Researcher: A tryptophan at the very end of the target chain sits in the site we are looking at. The target is an Ecp2 effector protein domain-containing protein from leotiomyceta, and the binder is a nanobody, numbered sequentially rather than by an antibody scheme.

Target sequence: MRANILFALAASLLLTYASPVHPKRKDRCITMALYQDNDCQIPVPGTGNTTVNAGTCDTNVKTGWLSAIIIANNELDLDPKWPHGPEFYERNNCAVGQKRHGYSGKMGPCLRNFGFVANAVGLW

Starting nanobody: EVQLLESGGGEVQPGGSLRLSCAASGFTVSSYEVSWYRQAPGKQREWVSTINPFGFIDYAESVKGRFTISRDNAKNTLYLQMSSLRAEDTAVYYCAKIEKEVKGPGEYTFLYYYWGQGTLVTVKP

Structure prediction before any mutation:
């Protein structure tokens, strides 16, 4: 789940010069098990569990899914005004103008009935 | 209480540029998904661009490379910089705030849209 490390940065040179280029961050992510059926019974073959970092669009799962279970949640819910969670997308991208359906980040429930085969997930 | 006020529309020649603004009140722009949509005469409102609280930005294919979404958190304002404008970009442009609520036993996220009144962009033929 750990986002690696460092990236950039950074700066209005005068206003942010004293700011650290690499502020401390917590890794925020979820891990999901993905399923071929609509009831979380038949795992997507060959995929294993999928970890998605907060603020990213994951398009690396090659077989679509019809249901999912969040099996781990690492410090996701940091903004109570915007309840963070996975959003599933029909296409292999996270473009807004396609079929998509979002869920809470709660571990345990079978996330299902989105009405399409999902091929990407964003964690927002 | 939530208000979105678009401005900056007008008439422009093909190939020209405009910057649209959406002044927001009643919420903090950086804390929500905010988007631009447009509606041409006789057509359905269509998505143009989005920026979310994580800074993820995306564009409709028809505007990629020509339009840039941004926000100014100090002014609580969303922008759309449009360049290389074409006749097919003629539309009323709306900004939108997307609010998110989790409902029911399925943990579904339900999306609510709050719309501004729009600003007209006309690209002369």

Modeller: Every structure and outcome here is computed by a prediction model, and none is measured. At the start, the binder's CDR1 lies against target W82, CDR2 meets that terminal tryptophan, W124, and CDR3 pairs its backbone with target G102 and S104.

Researcher: The first step combines K100P, Y108F and T109I in CDR3. What do they do to the strength of the complex?

Modeller: They are predicted to weaken it. In the starting binder, K100 hydrogen-bonds to the target backbone at P83 and W124, Y108 at R112, and T109 at G102 and Y103. The replacements remove the side-chain groups that make those bonds, but the variant has no reliable pose, and no single change can be blamed.

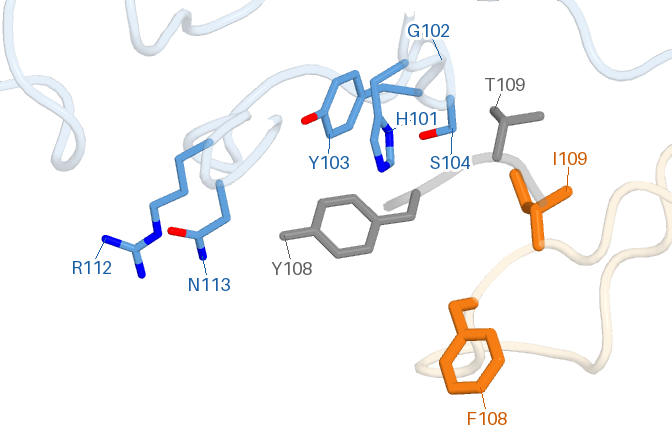
Y108F and T109I overlaid on the earlier pose near target G102, Y103 and R112, with old side chains gray, new ones orange and target residues blue. In every panel, a dashed line is a polar contact in that particular model; only those that persist from model to model count as bonds in the text.

Researcher: Is the F54E version a better binder than the current lead, still the starting design?

Modeller: No, it is predicted to be far poorer. In CDR2, F54 rests against target A54, G55, H84 and W124. The variant cannot be placed with confidence, but a carboxylate is probably costly to bury where that ring sits.

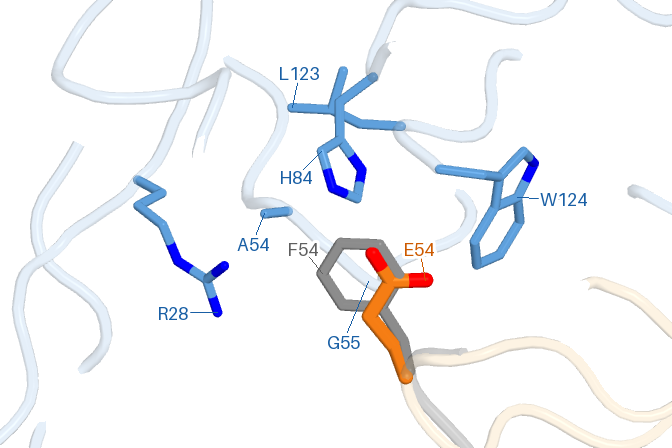
F54E overlaid on the earlier pose near target G55, H84 and W124.

Researcher: What does F54K do to binding?

Modeller: It greatly weakens predicted binding, again leaving the pose uncertain. Since both charges fare badly, the likely need beside target H84 and W124 is a hydrophobic, perhaps aromatic, side chain.

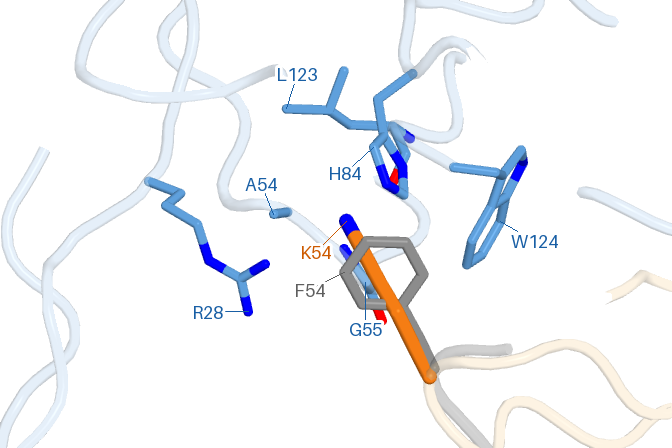
F54K overlaid on the earlier pose near target G55, H84 and W124.

Researcher: True or false: T109I alone would cost some binding.

Modeller: False; predicted binding is about the same, and the current lead stays. Isoleucine loses the threonine hydroxyl's hydrogen bonds but keeps the backbone pairing with target G102 and the packing against G102 and Y103. The hydroxyl therefore seems dispensable, and the first step's loss probably involves the other replacements.

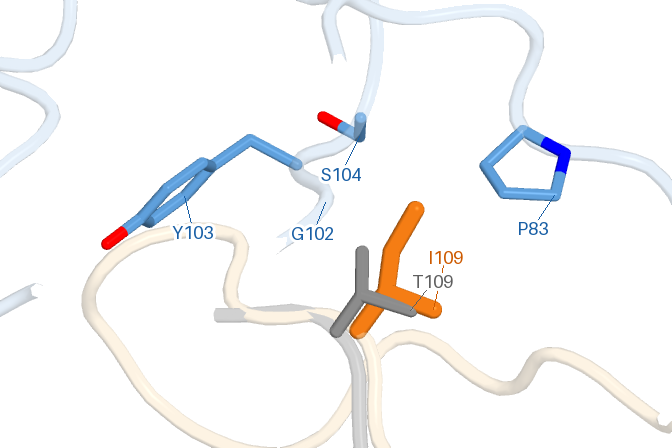
T109I beside target G102 and Y103.

Researcher: What does I98V, in CDR3, do to the strength of the complex?

Modeller: It strengthens the modelled complex greatly, and this becomes the current lead. Isoleucine only grazes target W82, and the shorter valine makes no lasting target contact. Binder K100 also comes near target R100, a pairing of like charges, so the contacts do not explain the gain.

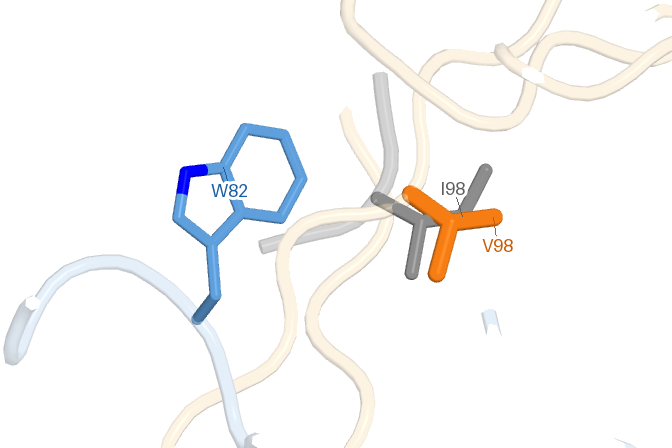
I98V near target W82.

Researcher: Is a version with F56I, D58N and E107T better than that lead?

Modeller: No, it is expected to bind far more poorly. In the lead's CDR2, F56 lies against target C94 and W124, and D58 against target A95, while E107 in CDR3 hydrogen-bonds to target S104. With both loops altered and no dependable pose, the causes cannot be separated.

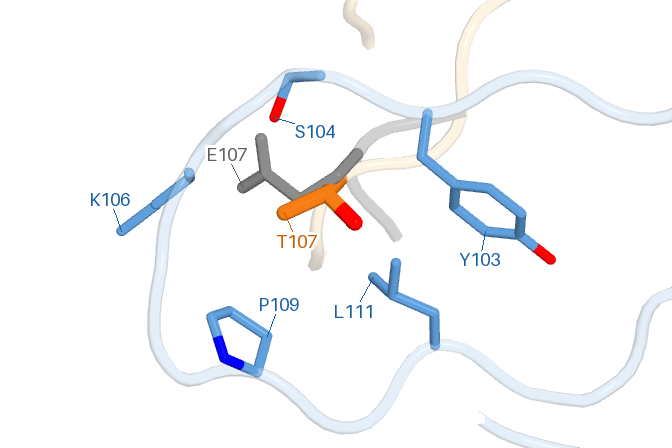
E107T near target S104, K106, P109 and L111.

Researcher: What does D58Y do to binding?

Modeller: It sharply weakens predicted binding. The small aspartate sits against target A95. Tyrosine may be too bulky there, or the charge may matter, but the pose is too uncertain to tell.

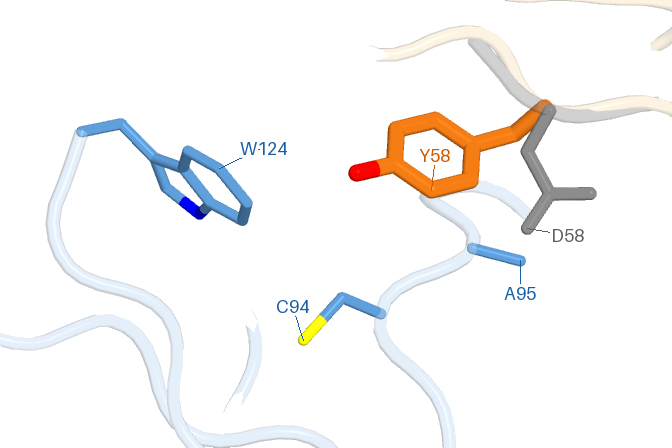
D58Y overlaid on the earlier pose near target C94, A95 and W124.

Researcher: True or false: E107D would cost some binding.

Modeller: True, binding is lost in the prediction. Aspartate keeps the backbone pairing with target S104 but loses glutamate's additional hydrogen bond to it, along with the packing against target K106, P109 and L111. The charge is unchanged, so shorter reach is the likely cause.

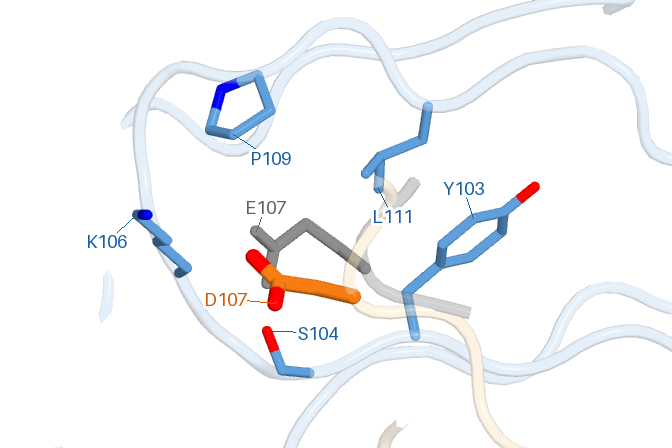
E107D near target S104, K106, P109 and L111.

Researcher: What does Y113P, late in CDR3, do to the strength of the complex?

Modeller: It weakens the modelled complex. Tyrosine only brushes target R100, and proline holds no consistent contact. The pose moves, and binder G106 takes over from E107 in pairing with target S104. Proline restricts the backbone, so it may act by reshaping the loop.

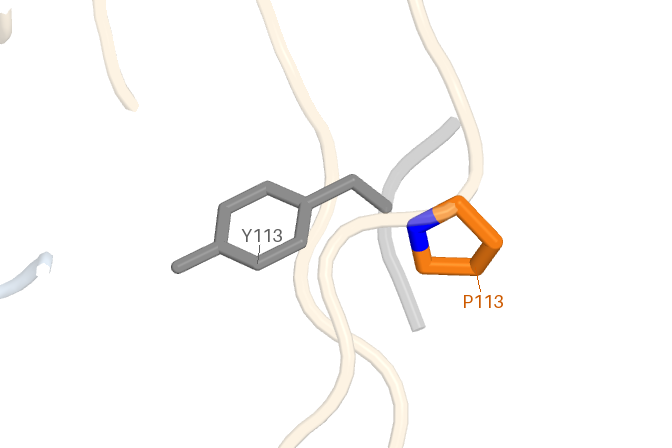
Y113P, with the old binder overlaid on the new pose.

Researcher: Does K100P alone make a better binder than the current lead?

Modeller: No, a far poorer one by prediction. In this lead, the binder's lysine lies against target P83 and forms a salt bridge with target E87, despite the nearby positive charge of target R100. Proline cannot make that bridge and may distort CDR3, though no trustworthy pose emerges.

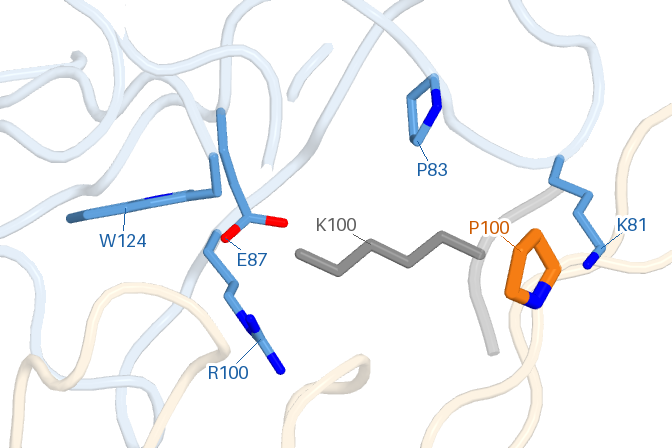
K100P overlaid on the earlier pose near target P83, E87 and R100.

Researcher: What does S31Y, in CDR1, do to binding?

Modeller: It strengthens predicted binding and joins I98V in the current lead. Serine hardly reaches target W82, whereas tyrosine packs against both R25 and W82, plausibly because a broad ring suits arginine and tryptophan surfaces. The binder also repositions: its Y32 and N52 gain hydrogen bonds to the target backbone at K81 and C94 respectively, while its framework W47 leaves target V96 and G97.

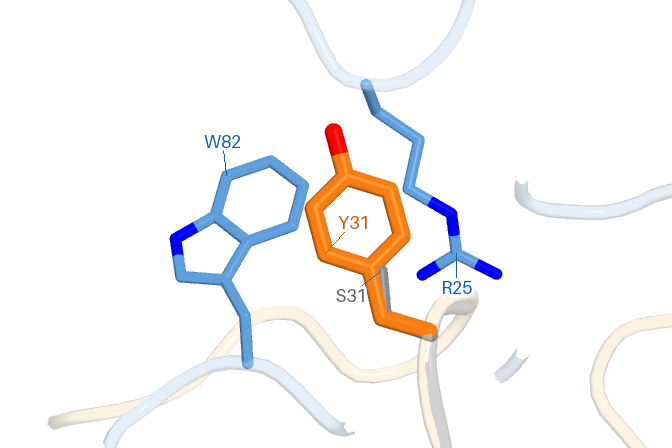
S31Y beside target R25 and W82, with the old binder overlaid on the new pose.

Researcher: True or false: Y31W, V98G and Y108H together would cost some binding.

Modeller: False; predicted binding improves, and all three carry forward. In a shifted pose, binder W31 leaves target W82 to lie along K24, R25 and K26, with a backbone hydrogen bond to K24. Binder H108 stays against target H101 and Y103, trading a hydrogen bond to the R112 backbone for one to H101. Glycine gives up most of valine's contact with target W124. The credit belongs to the combination, since none is tested alone.

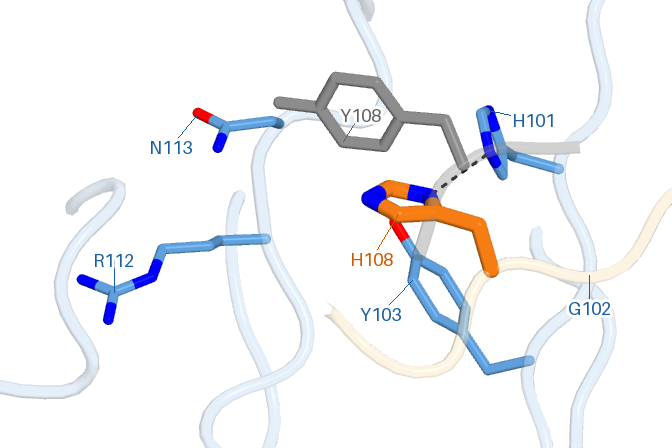
Y108H near target H101, Y103 and R112.

Researcher: What do W31F, F56L and V102E do to the strength of the complex?

Modeller: They are computed to weaken it. Binder F31 touches target R25 and W82 but loses K24 and K26. Binder L56 keeps target C94 and A95 but loses N93, and binder E102 keeps target S104 but loses P83. As the pose moves, binder F54 also parts from target L123. Thinner packing across all three loops may be responsible.

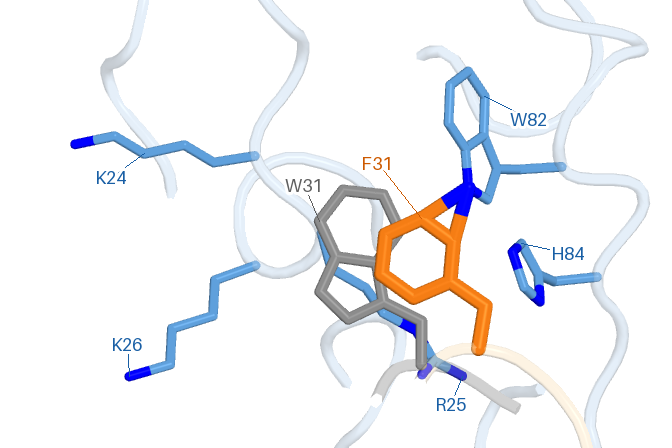
W31F near target K24, R25, K26 and W82.

Researcher: Is the version with E33W, G106M and T109F better than the current lead?

Modeller: No, it is predicted to be far poorer. In CDR1, tryptophan adds contact with target W82 but removes glutamate's salt bridge to target R100. Binder M106 reaches target P109 and C110, while binder F109 keeps its backbone pairing with target G102 but loses P83. The pose shifts, breaking the bond from binder N52 to target C94. The lost salt bridge is a plausible cause, but this step does not isolate it.

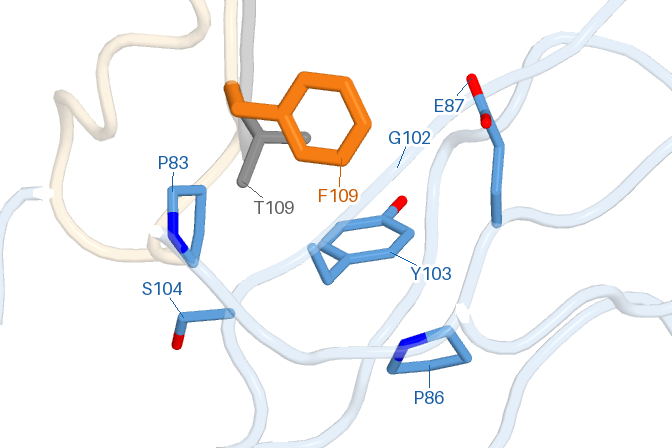
T109F near target P83, G102 and Y103.

Researcher: What does T109Y do to binding?

Modeller: It weakens modelled binding. Tyrosine keeps the backbone pairing with target G102, leaves P83 and hydrogen-bonds to target E87, while binder K100 loses its salt bridge to that same glutamate. Since isoleucine is tolerated here in the starting design, I infer that the large ring intrudes on the lysine's partner.

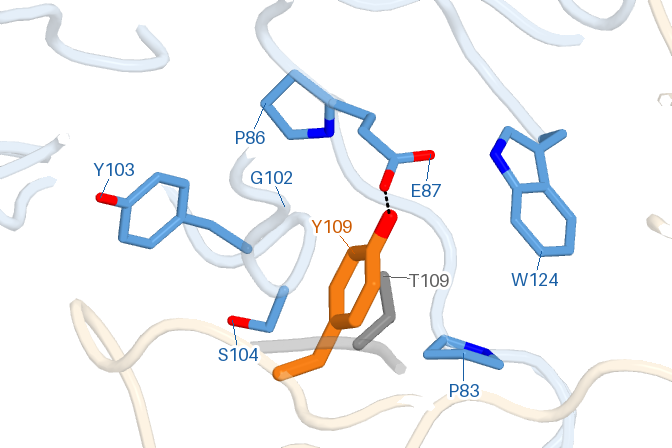
T109Y near target P83, E87, G102 and Y103.

Researcher: True or false: K100P would cost this lead some binding.

Modeller: True, and the predicted loss is large. Proline still touches target W124 but loses the hydrogen bond to its backbone, the E87 salt bridge and the P83 contact. The pose shifts and binder T109 unpairs from target G102, suggesting that the disruption spreads along CDR3.

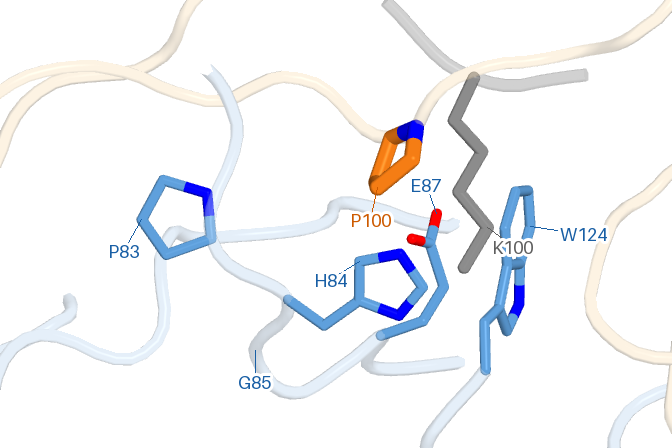
K100P near target P83, E87 and W124.

Researcher: Which design ranks highest overall?

Modeller: The one carrying S31W, I98G and Y108H relative to the start. Its predicted binding is far better than the starting design's, and its interface is modelled with confidence.

Its sequence: EVQLLESGGGEVQPGGSLRLSCAASGFTVSWYEVSWYRQAPGKQREWVSTINPFGFIDYAESVKGRFTISRDNAKNTLYLQMSSLRAEDTAVYYCAKGEKEVKGPGEHTFLYYYWGQGTLVTVKP

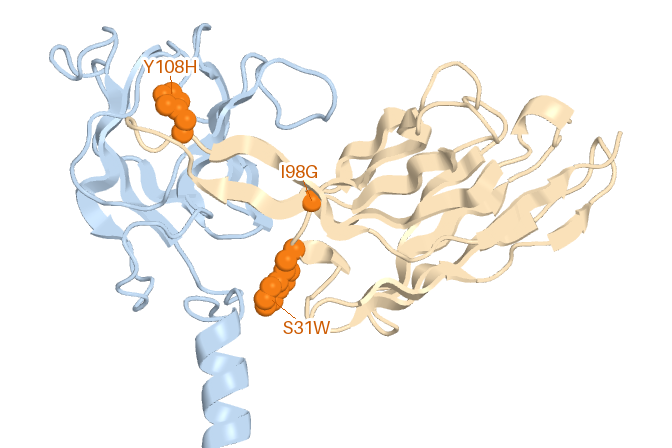
The whole final complex, with the target pale blue, the binder pale orange and side chains that differ from the start as orange spheres.

Researcher: So what does this target want from a binder?

Modeller: The predictions favor aromatic packing in CDR1 and CDR2. Binder position 31 suits a large ring, with tryptophan lying along target K24 to K26. Binder F54 fills a patch that includes target C57, Y89, L123 and W124, and binder F56 covers target N93 to A95.

They also favor keeping complementary charges, with binder K100 facing target E87 and binder E33 facing target R100, although binder positions 33 and 56 change only in combinations. In CDR3, the preference is for something smaller than isoleucine at 98, a ring such as histidine at 108 against target H101 and Y103, and a compact threonine or isoleucine at 109, where the backbone pairs with target G102.

The predictions argue against a charge at binder position 54, tyrosine at 58, shortening E107 to aspartate, a large ring at 109, and proline at 100 or 113.